A tyrosine in a loop stands out at this site on DrrA, the bacterial daunorubicin/doxorubicin resistance ATP-binding protein. Leucines and aspartates flank it, and a neighboring helix supplies two phenylalanines. The binder was a 123-residue nanobody, numbered sequentially along its chain rather than by an antibody scheme. Nothing was measured: all structures and outcomes here were computed.

Target sequence: MVLQITGLSYRYGDHVAVNSLDLKIETGSFFGFLGPNGAGKTTTIECIAGLKGDWAGEMLMFDQPYAPATNVDDRRRIGLVPQDIALYDDLTAKENLFFFGQLAGLGKVKLRDRVNHALALAGLEERANDRAGQFSGGMKRRLNLAIGQLHEPELLLLDEPTAGVDPQSRSHLFEALKSLNRAGTTIMYTTHYMEEVEKLCDRIAIMNAGNAVAVGTAAELSGLIGDPNANLETVFLELTGHTLRD

Starting nanobody: QVQLQESGGGLVQAGGSLRLSCTTSGLDLDEAILSWFRQAPGEEREFVGAIDWLGGRSDYADSVKGRFTISRDNAKNTFYLQMNSLKTEDTAVYYCAALPLRRTEDQKKSGYWGQGTQVTVSS

The predicted pose of the binder on its target:
């Protein structure tokens, strides 16, 4: 079990964004985190990544206490691909990779090797010395993915990574993620697009109003509502009374 | 809009100390990676250190570990680089940088830099 979450809760003032969430992510899985905007997906990701430190509950990584907000070594076990592009636009692709690799604690020799791997993963070898600000949205997304996996994290977190990305760039991103997962990287992929989780994910947690309302394979989830042909949008509507879309 | 401005650079003798300041505007320090870089003449820009969004333990380049410390003061919208036990090889232009974790509609970039401040360490 790469990650086990028990009773995770988080509030923004009086607003409960995550409400006693229980979650288990198995090592090597491609785990889908599906729900509408406002369901608590980004807040959950931020708690796991150590961006939010004042949550309640417990997190275990490989059955050991996991405290990412206060423990740098724990944060280094996570790769994060945030919803908003996080790059230095004035740095080249290569310079961005070096900076984030150093921040993740990579030594000089390992860093050089991992930067070369990351450029290849992003398909940016020929653009390595170009400033990231010149890149298309799809190129920036691929570079952000390459950054998130630089240090070979135990768990790679992606927060709606296809937002604002053209279909061709989305396909490149999916192939890179599948390649990483086949090589053994555990992935937690958040989205509100059912098609993405159906295409990519082994197991799916359906999120609504800060809660995981169901967890399973696509087939298991369709079975919960008695319709083996139902898509996940139908499953979501039957379980929650609300649509996945705005 | 996000702006960063370094101050506090200058000439200092080896073994001395210096504190650089990076004054920010348009930025929430609690939701950004805050970092320092340096560039010596004829060399590439080098990572010095960074702190994360919670002000926890930061990572530093091996060449400065134990000598340099990054801190912040959210009330002043400022973060700092405390440089102790300075060596002549620390001579460089020092840049502060910030990477917001979320972009507002007003922000056109995802990463921001100061103009740089010269630090010269004499023997």

The first mutant combined G55L in CDR2 with R102H in CDR3. Gly55 had no stable contact, while Arg102 formed a salt bridge with target Glu46 but sat near the positive Lys52. The double change was predicted to help binding and became the running best. Leu55 rested against target Leu51 and Arg75, hydrogen-bonding to the latter through its backbone, while His102 only grazed Glu46. Added hydrophobic contact or reduced repulsion may have outweighed the loss of salt bridges here and elsewhere.

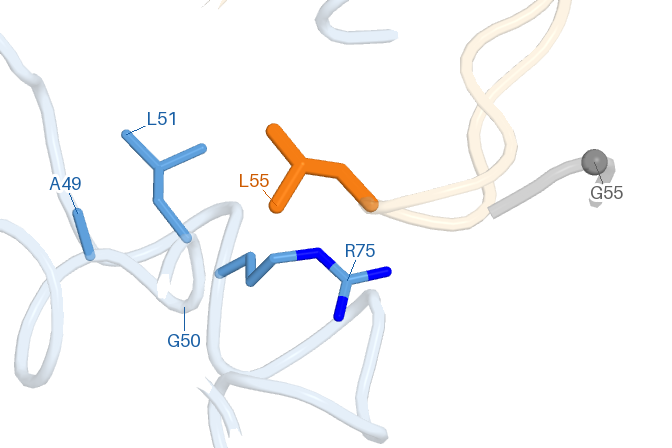
G55L near target Leu51 and Arg75, with the old binder overlaid on the new pose (old side chain gray, new one orange, target residues blue). Each close-up shows one of several predicted models, with close polar atoms joined by dashes; only those that persist from model to model count as bonds in the text.

Next came I33M in CDR1 and K109L in CDR3. Ile33 lay against target Phe99 and Leu103, and Lys109 had no lasting partner in the running best. For this binder, the pair was expected to hinder binding severely. No reliable complex emerged, so contacts could not explain the result, and both mutations were dropped.

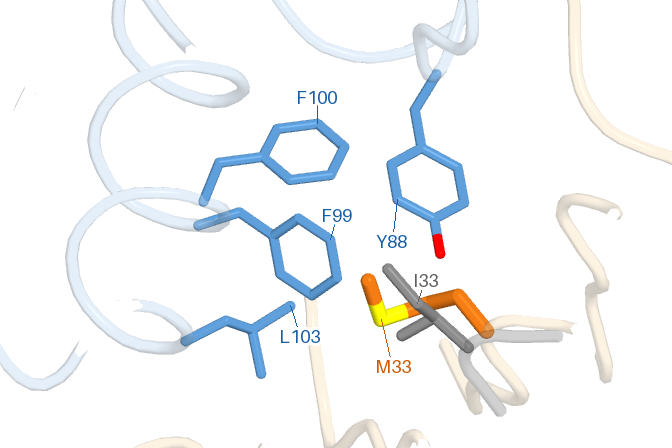
I33M with target Tyr88, Phe99, Phe100 and Leu103.

L54Y in CDR2 was paired with the reversion H102R. Leu54 touched target Leu51, and His102 merely brushed Glu46. According to the structural model, these mutations increased binding, and both entered the running best. Tyr54 spread across target Ala49, Leu51 and Arg75, with hydrogen bonds to the Ala49 backbone and, through its own backbone, to Arg75. Arg102 now bonded to the Leu51 backbone, though still near Lys52. Both larger side chains offered contact surface and a hydrogen-bond donor, so either could have contributed.

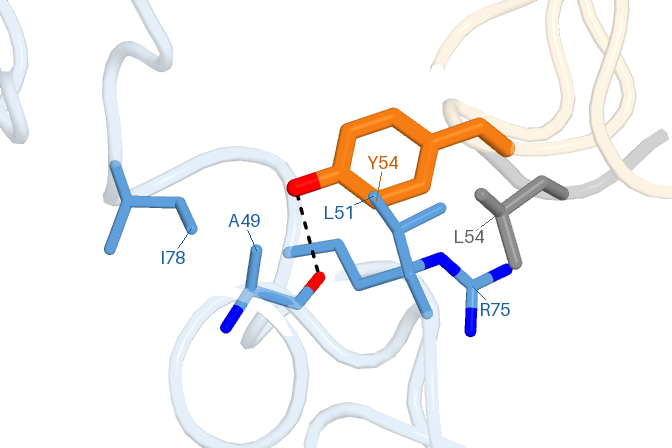
L54Y near target Ala49, Leu51 and Arg75, with the old binder overlaid on the new pose.

Y54F removed the hydroxyl from that tyrosine, while G111L altered a CDR3 glycine whose backbone bonded to that of target Leu87. In this binder, the combination sharply reduced predicted binding and was discarded. Phe54 stayed against Leu51 and Arg75 but lost the Ala49 bond. Leu111 gave up the Leu87 bond and met target Tyr88, which the binder's Trp113 no longer touched. The new side chain may have crowded the interface, although the missing hydroxyl could also have mattered.

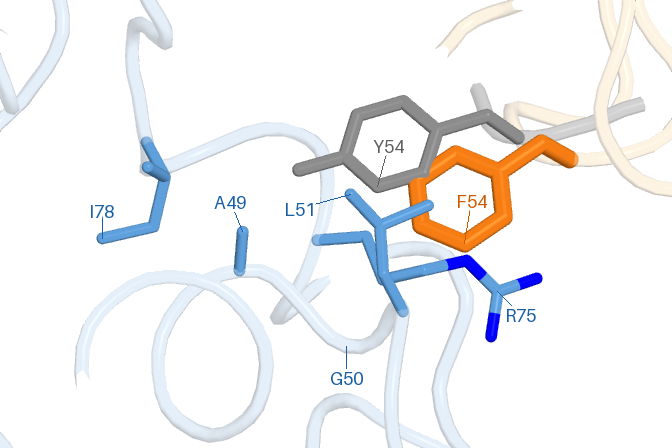
Y54F with target Ala49, Gly50, Leu51 and Arg75.

I33A alone shortened a side chain that by then touched target Phe99, Phe100 and Leu103. The change was predicted to hurt binding and was not kept. Ala33 reached only Phe99, suggesting that a methyl group was too small to cover this hydrophobic patch.

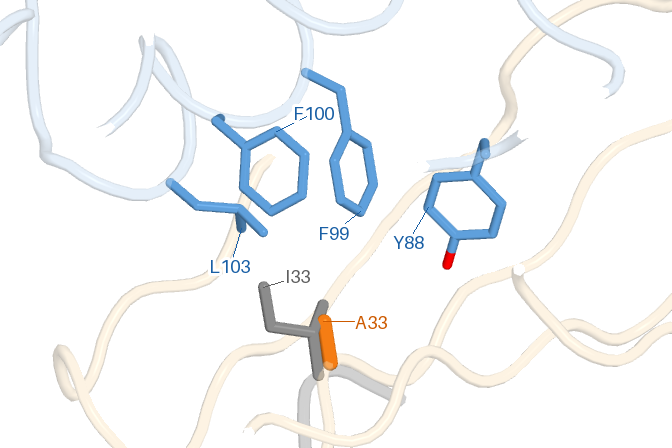
I33A beside target Phe99, Phe100 and Leu103.

Another mutant carried S35A and Y54G. Ser35, in CDR1, hydrogen-bonded to target Tyr88 and touched Phe99, while Tyr54 covered Ala49, Leu51 and Arg75. For this binder, the pair greatly hindered modelled binding, so neither was retained. Ala35 kept Phe99 but had no hydroxyl for Tyr88, and Gly54 lost its hold on the target. Either loss could account for the decline.

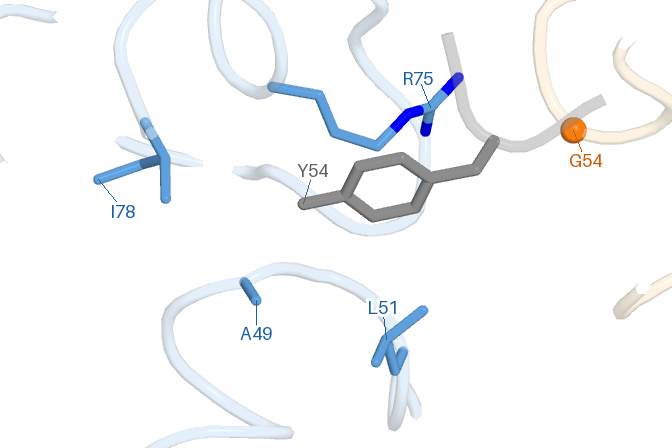
Y54G with target Ala49, Leu51 and Arg75.

Q107S changed a CDR3 glutamine that only skimmed target Asp84. According to the structural model, it left binding essentially unaffected, and the running best stood. Ser107 made similarly faint contact with Asp84 and Ile85, as would be expected of a position on the rim of the interface.

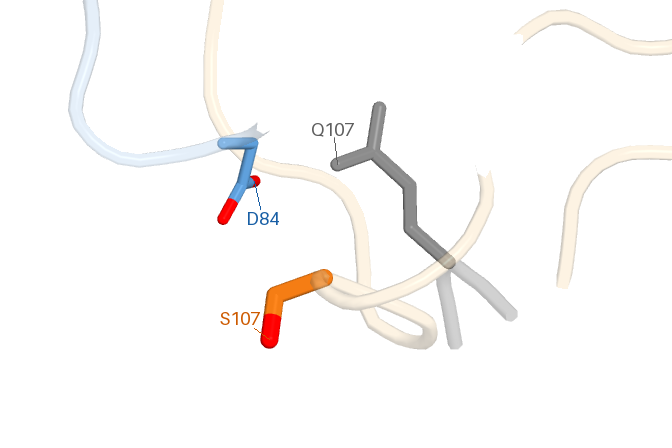
Q107S near target Asp84.

D52S and Y54L were tried together in CDR2. Asp52 scarcely reached target Leu103, whereas Tyr54 lay across Ala49, Leu51 and Arg75. In this binder, the mutations strongly reduced predicted binding and were set aside. Neither new residue held a contact, and the binder's Leu55 lost a backbone bond to target Arg76. Leucine at 54 had touched Leu51 earlier, when Asp52 was present, so the aspartate may have helped to shape the loop.

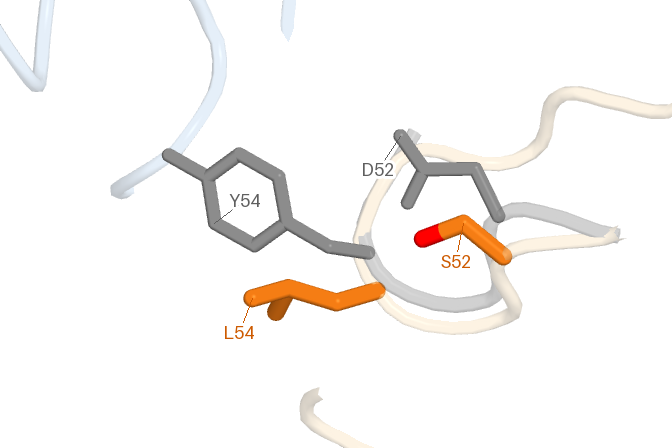
Y54L and D52S, with the old binder overlaid on the new pose and no target residue close enough to draw.

I33Y was combined with S110A. Ile33 sat against target Phe99, Phe100 and Leu103, and Ser110, in CDR3, hydrogen-bonded to the Leu87 backbone. The double change was expected to hurt binding and was not adopted. Tyr33 lost Phe99, Ala110 touched the target only lightly, and neighboring Gly111 also lost its bond to Leu87. A poorly fitting ring or a loosened CDR3 could have been responsible.

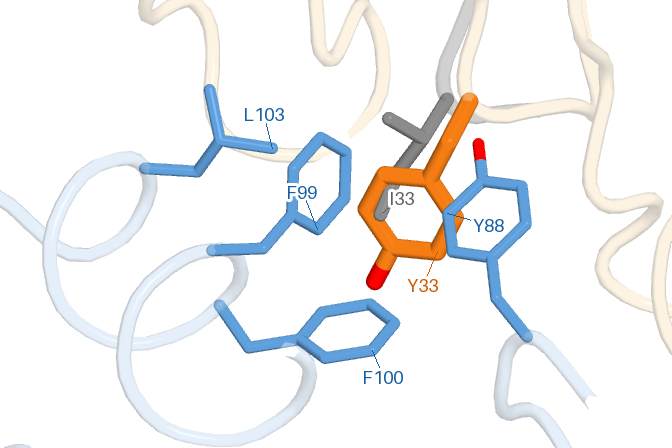
I33Y among target Tyr88, Phe99, Phe100 and Leu103.

D59E and S110L each replaced a hydrogen-bonding residue: Asp59 in CDR2 bonded to target Gln102, and Ser110 to the Leu87 backbone. For this binder, the pair hindered predicted binding, leaving the running best unchanged. Glu59 still touched Gln102, and Leu110 reached target Ile85, Leu87, Asp89 and Lys140, but both bonds were gone. The broader contact apparently did not make up for them.

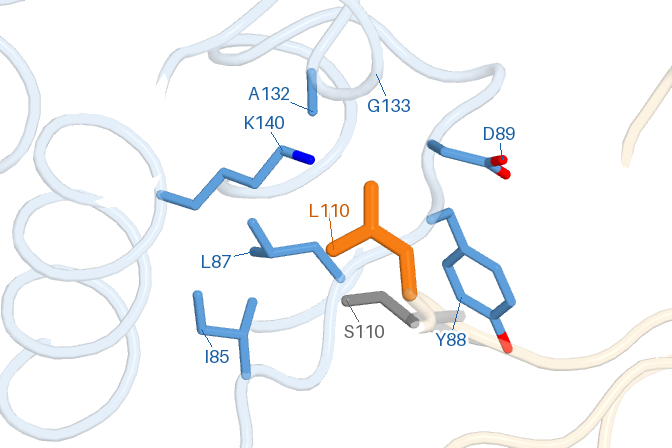
S110L with target Ile85, Leu87, Asp89 and Lys140.

L99F and R103I both fell in CDR3. The binder's Leu99 nestled among target Ala86, Leu87, Tyr88 and Phe100, and Arg103 lay against Asp84. According to the structural model, the mutations decreased binding greatly, and they were dropped. Both replacements kept the same partners, so the contacts did not explain the result. The ring may have fitted poorly, or Asp84 may have favored a positive neighbor.

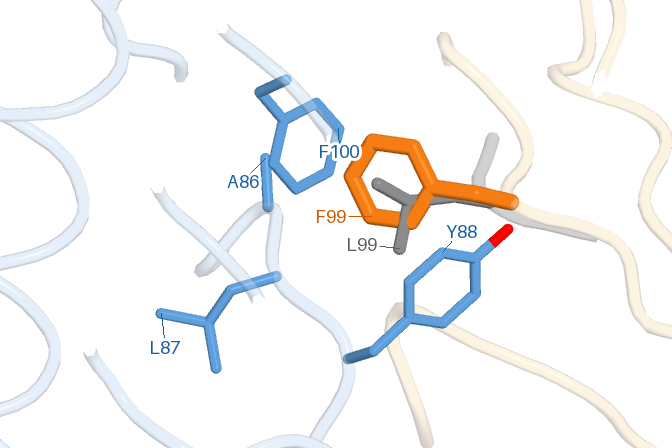
L99F among target Ala86, Leu87, Tyr88 and Phe100.

L55T was paired with G111W. Leu55 then touched target Arg75 and Arg76, and Gly111 made its backbone bond to Leu87. In this binder, the pair markedly reduced computed binding and was not kept. Thr55 held Arg76 but lost Arg75. Trp111 exchanged the Leu87 bond for contact with target Tyr88 and Phe99, while the binder's Ile33 and Ser35 came off Phe99. As with leucine, bulk at 111 seemed to displace existing contacts, though its effect was not isolated.

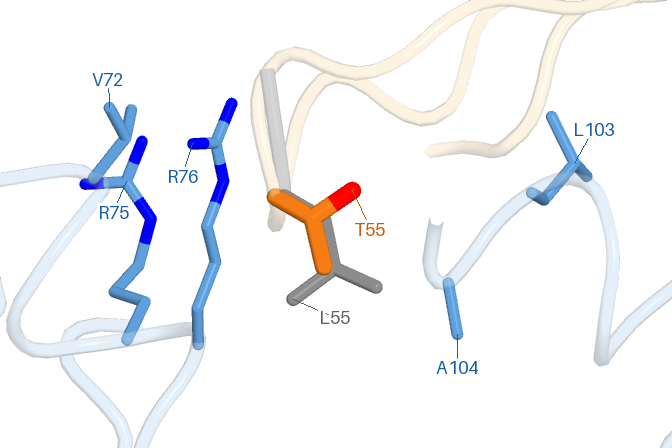
L55T near target Val72, Arg75 and Arg76.

D59N alone removed the charge from the aspartate that touched and hydrogen-bonded to target Gln102. The change was predicted to help binding and joined the running best. The pose shifted, with Asn59 bonding to the Gln102 backbone and touching Leu103, while framework Phe47 regained Gln102 and Leu55 returned to target Leu51. Unlike aspartate or glutamate, asparagine can donate a side-chain hydrogen bond to a backbone carbonyl, which probably suited this helix.

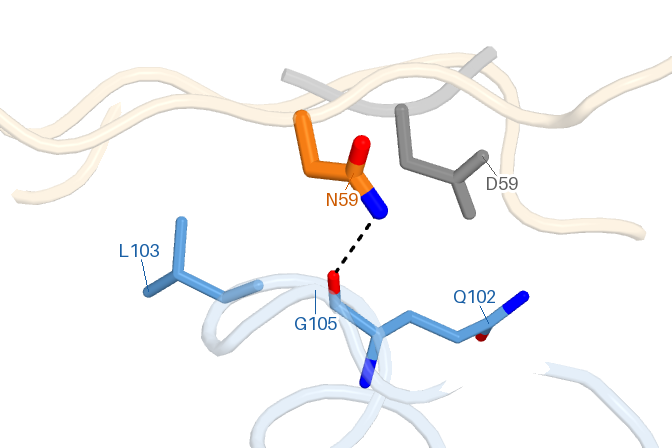
D59N with target Gln102, Leu103 and Gly105.

S35K replaced the serine that bonded to target Tyr88 and touched Phe99. For this binder, it was expected to hinder binding severely, and the serine stayed. The complex could not be modelled with confidence. A long, charged side chain plausibly had no room beside those aromatic rings and would have lost the serine's bond, as alanine had.

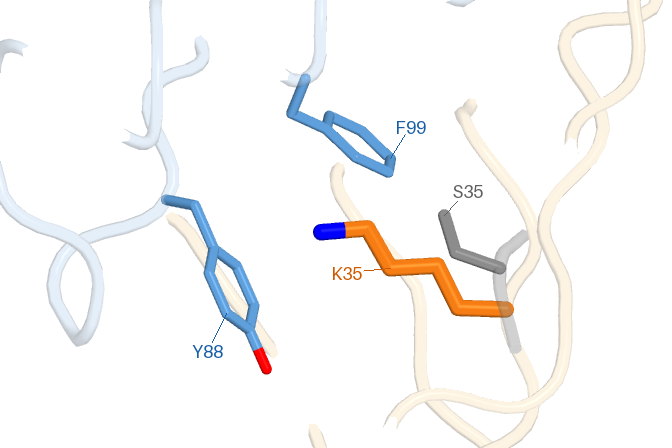
S35K with target Tyr88 and Phe99.

R57N in CDR2 accompanied L99I. Arg57 leaned on target Leu103, and Leu99 sat among Ala86, Leu87, Tyr88 and Phe100. According to the structural model, the mutations decreased binding substantially, and neither was carried forward. Asn57 added hydrogen bonds to target Arg76 and the Leu103 backbone, and Ile99 kept its neighbors, but Leu55 lost Leu51 and Arg75, and Ser110 lost a backbone bond to Asp89. Those losses, or a strict shape requirement at 99, may have outweighed the new bonds.

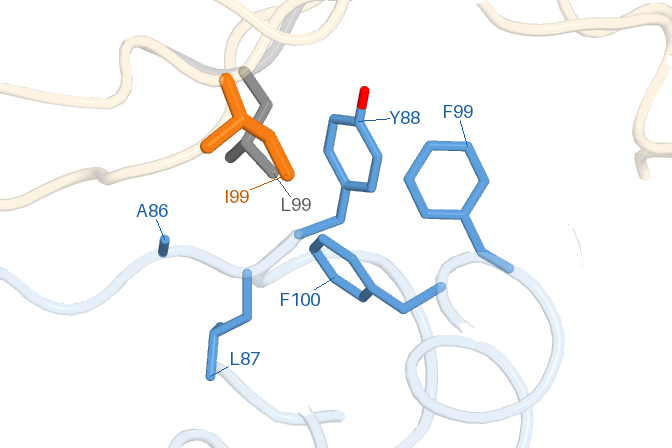
L99I among target Ala86, Leu87, Tyr88 and Phe100.

The best design overall carried L54Y, G55L and D59N, all in CDR2. Its predicted binding was far better than that of the starting nanobody, and its interface was modelled with confidence.

Final nanobody: QVQLQESGGGLVQAGGSLRLSCTTSGLDLDEAILSWFRQAPGEEREFVGAIDWYLGRSNYADSVKGRFTISRDNAKNTFYLQMNSLKTEDTAVYYCAALPLRRTEDQKKSGYWGQGTQVTVSS

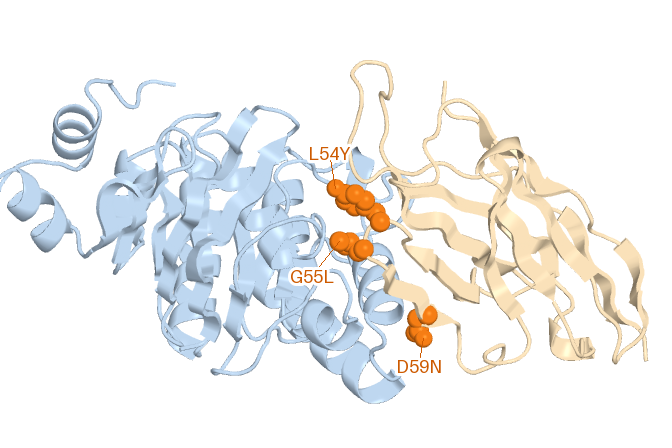
The whole final complex, with the target pale blue, the binder pale orange and side chains that differ from the start as orange spheres.

The predictions favored close-fitting hydrophobic cover over the target's Tyr88, Phe99, Phe100 and Leu103. Ile33 and Leu99 supplied it, supported by Phe37, Phe47, Trp113 and the small Ala50 and Ala97. Tyrosine at 54 and leucine at 55 suited target Leu51, although the tyrosine's hydrogen bonds did not persist in the final pose. The preferred polar contacts were Ser35 to target Tyr88, Ser110 to the Leu87–Asp89 backbone and a neutral Asn59 to the Gln102 backbone, with Lys109 pairing with Asp90.

The clearest things to avoid were alanine at 33 and lysine at 35, each tested alone. Paired mutations also argued, less firmly, against bulk at Gly111, removing the Ser110 hydroxyl, or replacing Tyr54 or Leu99. Peripheral position 107 tolerated serine, whereas added contacts elsewhere brought no predicted benefit when they came at the cost of the hydrogen bonds to the Leu87 backbone.